An arginine reaches out from a helix of our target, beside a strand whose backbone edge is free to pair with another protein. The target is a Cthe-2314-like HEPN domain-containing protein from Paenibacillus, and we approach it with a 93-residue minibinder.

Here is the target: MIMYVSCVTCEEEYSFDLTDDLYYEFTCSKGHENVFFIKRHKFELLFKMGLFALCDGYYREAASNFAAAIERFHEFCINVFSCYNGQDSLQIADKIFRVNDSKFESELDESWRELARQSERQYGAYIMLYLITFKRHPQLMKRKSIEFRNNIVHKGAFPDKGRTTEYAKGTYDYIHSKFLELKKEIPEITEHVYSREIRKFRDDKLEIYNGKTLVTYLPNTPFGVERSLEALINIDFEEAKMQAMSERHL

And here is the starting binder: MKKIKFKLDDDVTVYFYNRKDKFIIQIDFNDLEENGNFKDVVVFHESFDDDFLDMVAFEFFEMYQEYSKDDPDYTIDALDDFLDEAVKKLKEM

Co-folded model of the target and the binder:
């Protein structure tokens, strides 16, 4: 997937391939040094790429991206629930995450290595952490959706537009409803975990990036943490699809 | 290009502005520690809908909070005043 950004100072356009890199650097033709950070999680980017594929008629590719978005969303939720239940205290006014917690983060990293190897382990962990956090059983993915995905990913099935669109809407409704629950019920830790990497990056800025411009790029997504709860409620699947079709890139 | 400027102190200046289909929050830090110059910039698609102020406030609060940890309550109050004025000026332009 190609990303397009511009030098903030001179507006010269730059393109790069989206990778797993945390940030990207370029120097424009006038010598302005820029460091770009993409402030979006994989579940948001993968869902948007699934919409691009759906609208272009690549239904297998769309379904694969939607399935991956669900898996990365469970991964995001595991991080949120783990940090929520591992915190000593939260101060709303100060947003003091005394993540006291260099030890807990180290313990979390060790456990995470085992979970990250298999999506079924992640799904089990998500279910139990959801239950512990909210004291209720989560609404699960429908069995028919799981079977649809398994046929495409494991058996090479060729889905039609209708079935792929149903899967896309089911994927959106699943992620969107759960993201709304996070924003509504545990907003402070959700926002903290969502912005953790850019916050760490900013903490180092004066020592590493003197004379440079740090640019945080926010590709439009229907799941942005910066959106209010009211705004997120009003973005249904058709609106999310229409927004994805109106943009040239992530 | 219309640009709204706020000087927060001798070393910190904030800009809010449009650039084509983008809205930009820019904080310029000048001579912070060891005479360094640095820019912290957030770029997002401009929407100017009812929730745009909330999005801008969220991102600006995250940007500035790291630099003003000594008095976060004052920062929040100052942010609300800046954003209300900035949005009004941008809508008039």
């Amino acid at each position: 997937m190609i990303m397009y950004v511009s030098c903030v100072t001179c507006e010269e356009e730059y393109s790069f391939d989206l990778t797993d890199d945390l940030y990207y650097e370029f120097t424009c033709s006038k010598g302005h040094e820029n460091v770009f950070f993409i402030k979006r999680h994989k579940f948001e980017l993968l869902f948007k790429m699934g919409l691009f594929a759906l609208c272009d008629g690549y239904y297998r590719e769309a379904a694969s991206n939607f399935a991956a978005a669900i898996e990365r969303f469970h991964e995001f939720c595991i991080n949120v629930f783990s940090c929520y239940n591992g915190q000593d205290s939260l101060q709303i006014a100060d947003k003091i995450f005394r993540v006291n917690d260099s030890k807990f983060e180290s313990e979390l990293d060790e456990s995470w290595r085992e979970l990250a190897r298999q999506s079924e382990r992640q799904y089990g962990a998500y279910i139990m952490l959801y239950l512990i956090t909210f004291k209720r059983h989560p609404q699960l993915m429908k069995r028919k959706s799981i079977e649809f995905r398994n046929n495409i990913v494991h058996k090479g099935a060729f889905p039609d537009k209708g079935r792929t669109t149903e899967y896309a809407k089911g994927t959106y409704d699943y992620i969107h409803s759960k993201f709304l629950e996070l924003k509504k019920e545990i907003p402070e830790i959700t926002e903290h975990v969502y912005s953790r990497e850019i916050r760490k990056f900013r903490d180092d800025k004066l020592e590493i990036y003197n004379g440079k411009t740090l640019v945080t790029y926010l590709p439009n997504t229907p799941f942005g943490v910066e959106r209010s709860l009211e705004a997120l409620i009003n973005i249904d699947f058709e609106e999310a699809k229409m927004q994805a079709m109106s943009e040239r890139h992530l | 290009m219309k640009k709204i400027k706020f000087k927060l102190d001798d070393d910190v200046t904030v800009y809010f502005y449009n650039r084509k289909d983008k809205f930009i929050i820019q904080i310029d830090f000048n001579d912070l520690e060891e005479n360094g110059n640095f820019k912290d910039v957030v770029v997002f698609h401009e929407s100017f809908d009812d929730d745009f102020l909330d999005m801008v406030a969220f991102e600006f609060f995250e940007m500035y909070q790291e630099y003003s940890k000594d008095d976060p309550d004052y920062t929040i109050d100052a942010l609300d005043d800046f954003l209300d004025e900035a949005v009004k000026k941008l809508k008039e332009m």

Every structure and outcome that follows is computed, a prediction of interface quality that no experiment has checked.

The binder's fourth strand pairs with the target's from Lys212 to Leu218, while its first helix lies against a mostly charged surface alongside. Each round mutates the template, our best design so far. Mutated residues always belong to the binder, and the partners they touch to the target.

Round one changes phenylalanine 38 to arginine on the pairing strand, with phenylalanine 58 to serine and methionine 63 to leucine in the first helix. Phe38 rests on Tyr209 and Leu214, Phe58 on Glu191, Val225 and Glu226, and Met63 on Arg202. Predicted affinity falls sharply. The new side chains make little or no contact and the binder shifts, probably for want of nonpolar packing.

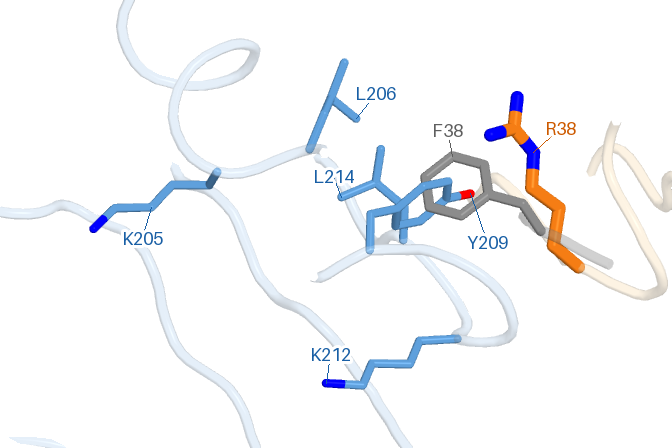
Phenylalanine 38 to arginine, with the old side chain gray, the new one orange, and target residues including Tyr209, Lys212 and Leu214 blue. Dashes in these pictures mark polar contacts in a single prediction; a bond that most other predictions lack is treated as absent in the text.

Round two takes arginine 19 to methionine, lysine 39 to tyrosine and phenylalanine 58 to proline. Arg19, on the second strand, bonds to Glu11 and the backbone of Cys7 and Val8; binder Lys39 pairs with Lys212 and Leu214; Phe58 covers Val225. The set is predicted to be strongly deleterious. No reliable placement emerges, though proline plausibly disrupts the helix.

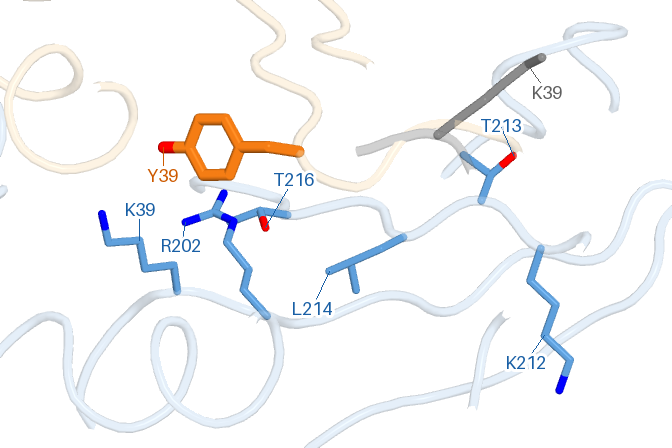
Binder lysine 39 to tyrosine, laid onto the earlier pose near target Lys212, Thr213 and Leu214.

Round three brings histidine 45 to aspartate, methionine 55 to glutamate and aspartate 70 to lysine. His45, in a loop, only grazes the region around Tyr217; in the first helix, Met55 lies against Glu226 and Arg227, and Asp70 has no lasting partner. Predicted affinity rises, and this becomes the template. Asp45 hydrogen-bonds to Tyr217, touches Pro219 and pairs with the Leu218 backbone, despite nearby Glu247. Glu55 forms a salt bridge with Arg227, and Lys70 forms one with Asp203 while touching Leu206. Firmer strand pairing and matched charges may both contribute.

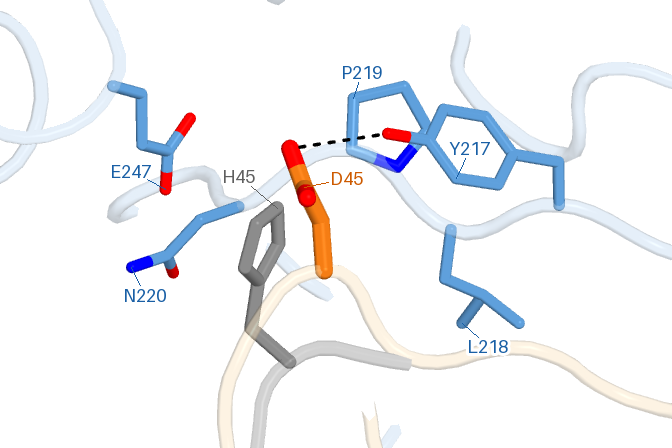
Histidine 45 to aspartate, with target Tyr217, Leu218, Pro219, Asn220 and Glu247.

Round four changes aspartate 40 to glutamate, glutamate 55 to methionine and phenylalanine 58 to asparagine. Asp40 bridges from the pairing strand to Arg202, Glu55 bridges to Arg227, and Phe58 sits on Val225. Together they are predicted to be deleterious. Glu40 keeps its bridge, but the binder moves and positions 55 and 58 disengage, suggesting that the helix has lost its footing.

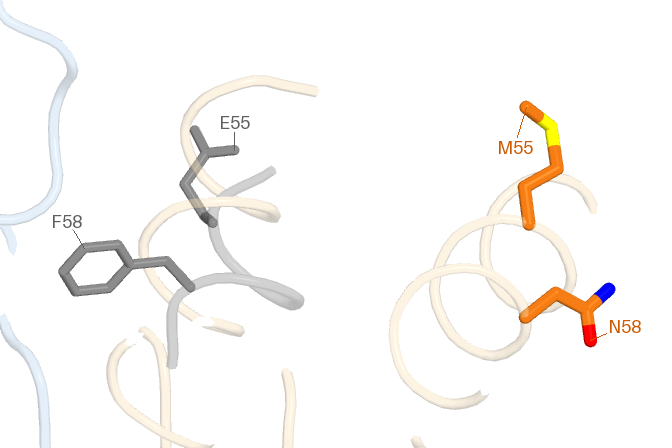
Phenylalanine 58 to asparagine and glutamate 55 to methionine, with the old binder laid onto the new pose.

In round five we have aspartate 40 to serine, glutamate 62 to arginine and lysine 70 to arginine. The originals form salt bridges with target Arg202, Lys39 and Asp203 respectively, and Glu62, in the first helix, also hydrogen-bonds to Ser195. Predicted affinity falls. Those links disappear, and Arg62 puts a positive charge beside target Lys39, a likely source of repulsion.

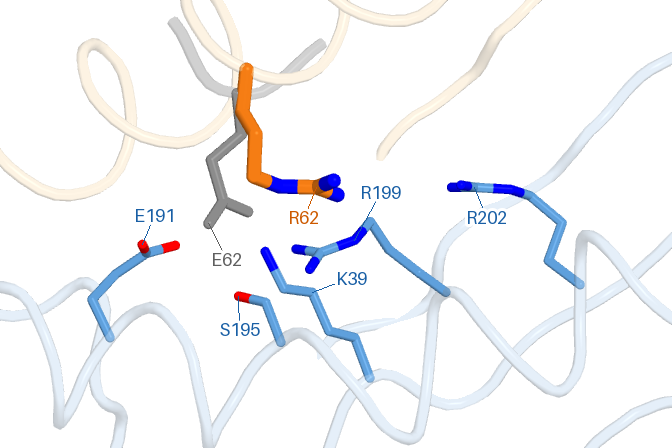
Glutamate 62 to arginine, with target Lys39, Ser195, Arg199 and Arg202.

Round six takes tyrosine 17 to valine, aspartate 40 to glutamine and phenylalanine 58 to tryptophan. Tyr17, on the second strand, brushes Val8, while Asp40 holds Arg202 and Phe58 covers Val225. The predicted loss of affinity is large. The binder shifts, Gln40 forms no bridge, and neither Val17 nor Trp58 keeps a partner. The bigger ring may not fit.

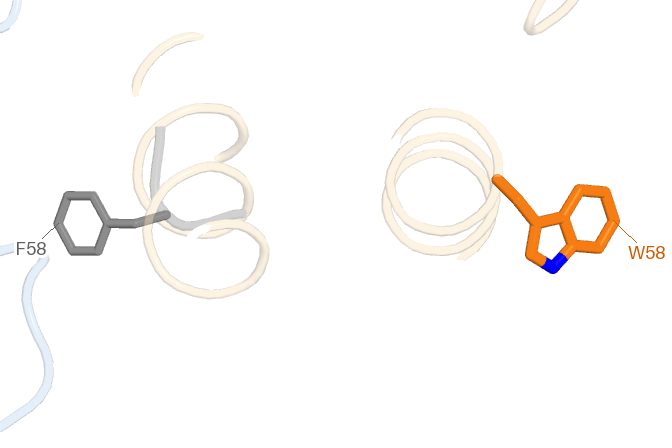
Phenylalanine 58 to tryptophan, with the old binder laid onto the new pose.

Round seven changes asparagine 35 to glycine and serine 47 to lysine, both in loops, and glutamate 55 to alanine. The Asn35 backbone bonds to Asn210, Ser47 is unengaged, and Glu55 bridges to Arg227. The combination is predicted to be beneficial, giving us a new template. Gly35 and Lys47 have no stable partners, Ala55 rests on Glu226, and binder Phe44 gains contact with Leu218. The contacts hardly explain the gain, but the bridge from position 55 appears dispensable.

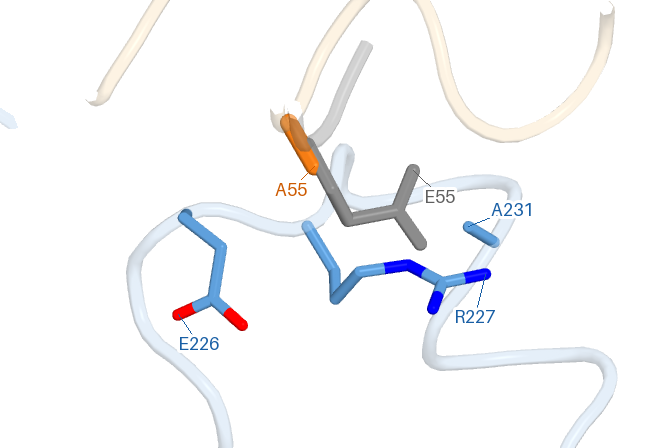
Glutamate 55 to alanine, with target Glu226, Arg227 and Ala231.

Round eight brings phenylalanine 38 to arginine, valine 43 to isoleucine and glutamate 46 to leucine. Phe38 now lies on Leu206 and Leu214, Val43 on Val215 and Tyr217, and Glu46 bridges from its loop to Arg227. Predicted affinity falls steeply. Ile43 keeps its strand pairing and adds target Phe36, but Leu46 loses contact and Arg38 approaches Arg202, whose bridge with binder Asp40 breaks. Repulsion between the arginines may contribute.

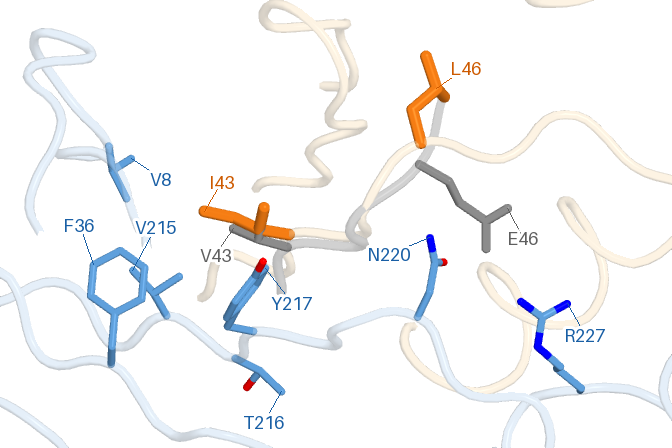
Valine 43 to isoleucine and glutamate 46 to leucine, with target Phe36, Val215, Tyr217 and Arg227.

Round nine stays within the first helix: aspartate 51 to glycine, glutamate 59 to leucine and lysine 69 to leucine. Asp51 skims Arg227, Lys69 skims Arg98 and Val99, and Glu59 bridges to target Lys39 while touching Leu218 and Glu226. This is predicted to be deleterious. Leu69 meets Arg98, and Leu59 keeps Leu218 and Glu226 but loses the lysine. That missing bridge, or glycine loosening the helix, could be responsible.

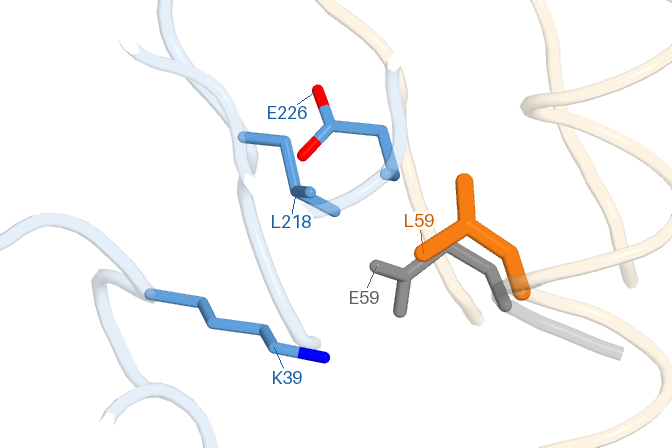
Glutamate 59 to leucine, with target Lys39, Leu218 and Glu226.

Round ten takes glycine 35 to aspartate, valine 41 to isoleucine and glutamate 62 to aspartate. Gly35 is free, Val41 nestles among Val8, Thr213 and Val215, and Glu62 holds target Lys39 and Ser195. Predicted affinity falls. Asp35 grazes Asn210 and Ile41 keeps valine's contacts. Asp62 adds bridges to Arg199 and Arg202 but drops Ser195, so reach may matter more than extra charge pairs.

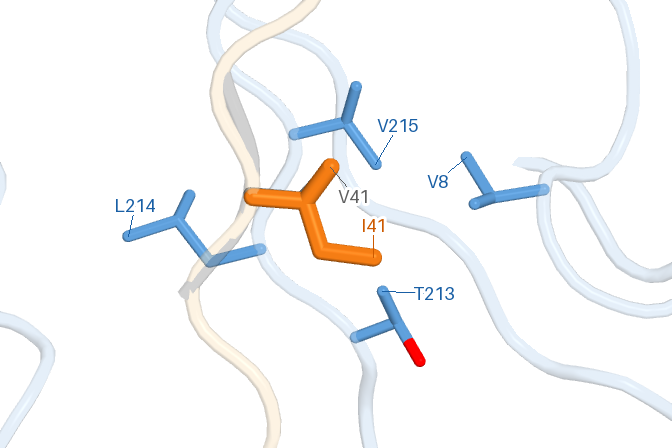
Valine 41 to isoleucine, with target Val8, Thr213, Leu214 and Val215.

Round eleven combines phenylalanine 38 to arginine, phenylalanine 58 to tyrosine and isoleucine 76 to lysine. Phe38 covers Leu206 and Leu214, Phe58 covers Val225, and Ile76, in the second helix, touches Phe97. The predicted effect is deleterious. Tyr58 preserves the ring's contacts, but Arg38 leaves the leucines for Tyr209 and Lys76 leaves Phe97, which points to lost hydrophobic packing.

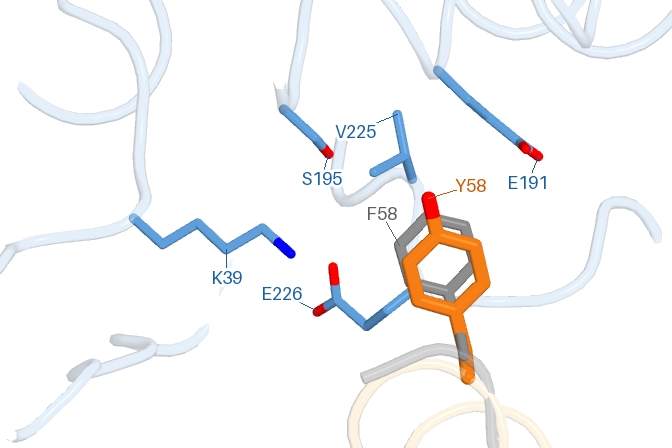
Phenylalanine 58 to tyrosine, with target Glu191, Val225 and Glu226.

Round twelve changes glutamate 59 to aspartate, phenylalanine 61 to isoleucine and glutamate 66 to tyrosine. Along the first helix, Glu59 spans target Lys39, Leu218 and Glu226, Phe61 has no regular partner, and Glu66 leans on Arg202. A large fall in predicted affinity follows. Tyr66 touches Arg202 and Asp203, and Asp59 retains only its salt bridge. The shorter acid may sacrifice useful packing, while Ile61 could disturb the binder's own fold.

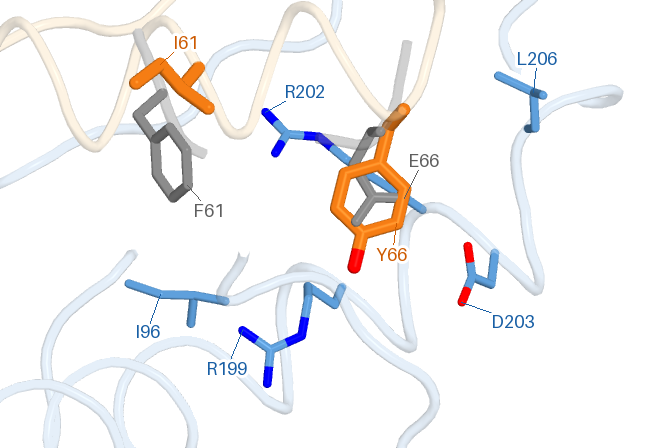
Glutamate 66 to tyrosine and phenylalanine 61 to isoleucine, with target Arg199, Arg202 and Asp203.

In round thirteen we have phenylalanine 38 to arginine, phenylalanine 60 to methionine and lysine 70 to phenylalanine. Phe38 and Lys70 share Leu206, Phe38 also meets Leu214, and Phe60 stays off the interface. These are predicted to be strongly deleterious. Met60 remains unengaged, and Arg38 and Phe70 still reach Leu206. But Arg38 misses Leu214 and the strand's backbone bond to Lys212 goes, suggesting that the pairing frays.

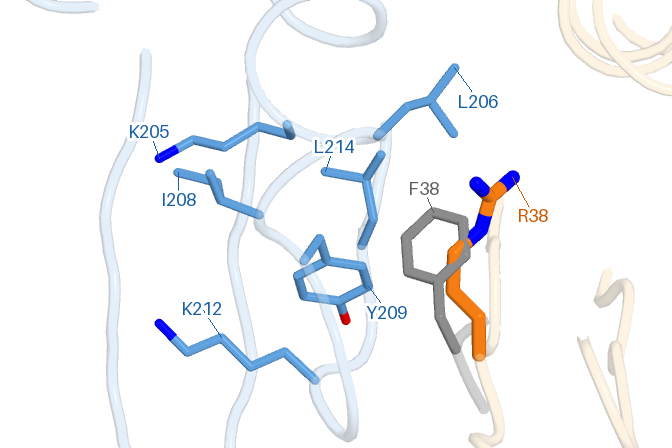
Phenylalanine 38 to arginine, with target Leu206, Tyr209, Lys212 and Leu214.

Round fourteen takes glutamate 34 to arginine, phenylalanine 38 to asparagine and glutamate 59 to aspartate. Glu34 brushes Tyr209 from a loop, Phe38 covers the leucines, and Glu59 spans target Lys39, Leu218 and Glu226. Predicted affinity falls a long way. Arg34 meets Asn210, and Asn38 hydrogen-bonds to Asn210 and Gly211. These polar contacts apparently cannot replace the packing lost at positions 38 and 59.

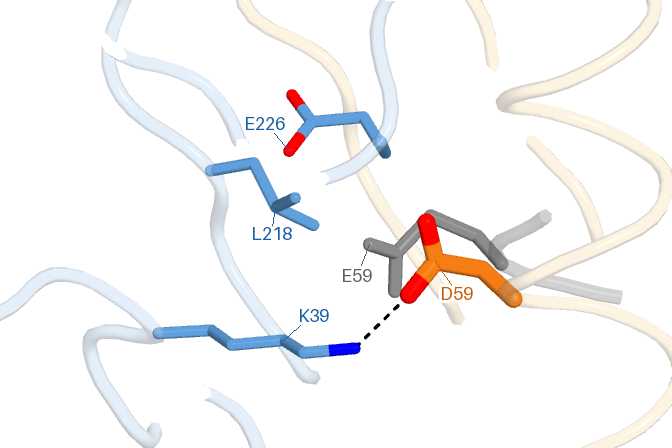
Glutamate 59 to aspartate, with target Lys39, Leu218 and Glu226.

Round fifteen brings phenylalanine 38 to arginine, glutamate 62 to aspartate and glutamine 65 to aspartate. Phe38 sits on the leucines, Glu62 holds target Lys39 and Ser195, and Gln65 skims Phe97. The mutations are predicted to be deleterious. Arg38 keeps only Leu206, Asp62 trades Ser195 for Arg199, and Asp65 grazes Arg199. Binder Asp40 also releases Arg202, so several losses probably add up.

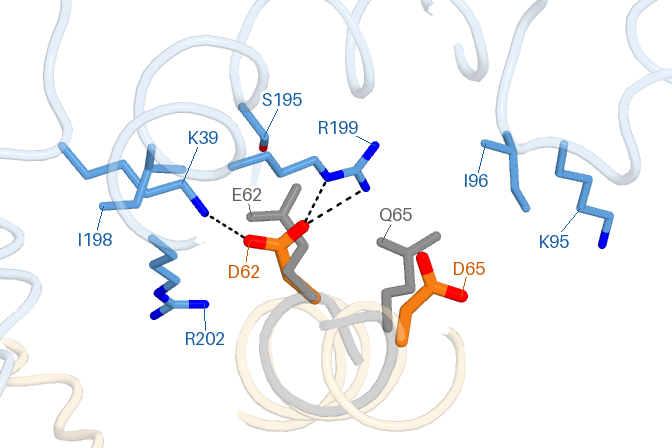
Glutamate 62 to aspartate and glutamine 65 to aspartate, with target Lys39, Ser195, Arg199 and Arg202.

Round sixteen changes alanine 55 to aspartate, phenylalanine 58 to tyrosine and isoleucine 76 to lysine. Ala55 touches Glu226, Phe58 the patch around Val225, and Ile76 touches Phe97. Predicted affinity falls. Asp55 bridges to Arg227 but sits close to the similarly charged Glu226, Tyr58 keeps its contacts, and Lys76 disengages. Losing Phe97 is a plausible cause, though neither other mutation can be cleared.

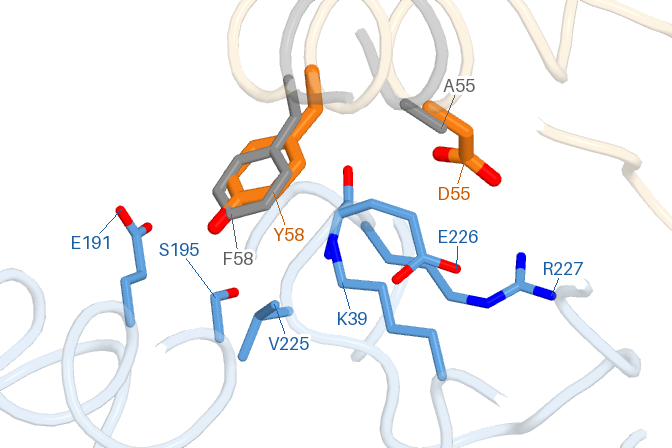
Phenylalanine 58 to tyrosine and alanine 55 to aspartate, with target Glu191, Val225, Glu226 and Arg227.

The best design is therefore the template from round seven, carrying Gly35, Asp45, Lys47, Ala55 and Lys70. Its interface is modelled with confidence, and its predicted affinity is far above that of the starting binder.

Here is its sequence: MKKIKFKLDDDVTVYFYNRKDKFIIQIDFNDLEEGGNFKDVVVFDEKFDDDFLDAVAFEFFEMYQEYSKKDPDYTIDALDDFLDEAVKKLKEM

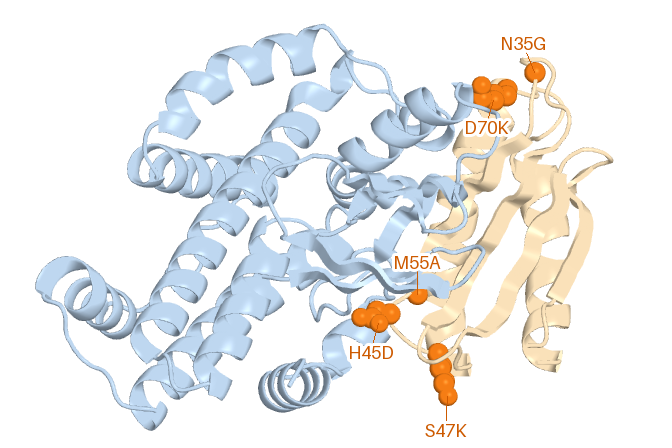
The final complex, with the target pale blue, the binder pale orange, and side chains that differ from the start as orange spheres.

So what does this target want? Mutations always came in groups, so each position's role is an inference. The predictions favor a binder strand paired along target Gly211 to Leu218, with Phe38 over Leu206 and Leu214, valines at 41 and 43, and Asp40 facing Arg202. Binder Asp45 secures the far end at Tyr217, and binder Arg19 holds the backbone of Cys7 and Val8.

On the binder's helices, they favor phenylalanine at 58 against Val225, glutamates at 59 and 62 around target Lys39, a small residue at 55, lysine at 70 reaching Leu206, and a hydrophobic side chain at 76 for Phe97. They disfavor polar or charged residues at 38, replacing the ring at 58, shortening or removing the acids at 59 and 62, and trading nonpolar packing for extra salt bridges.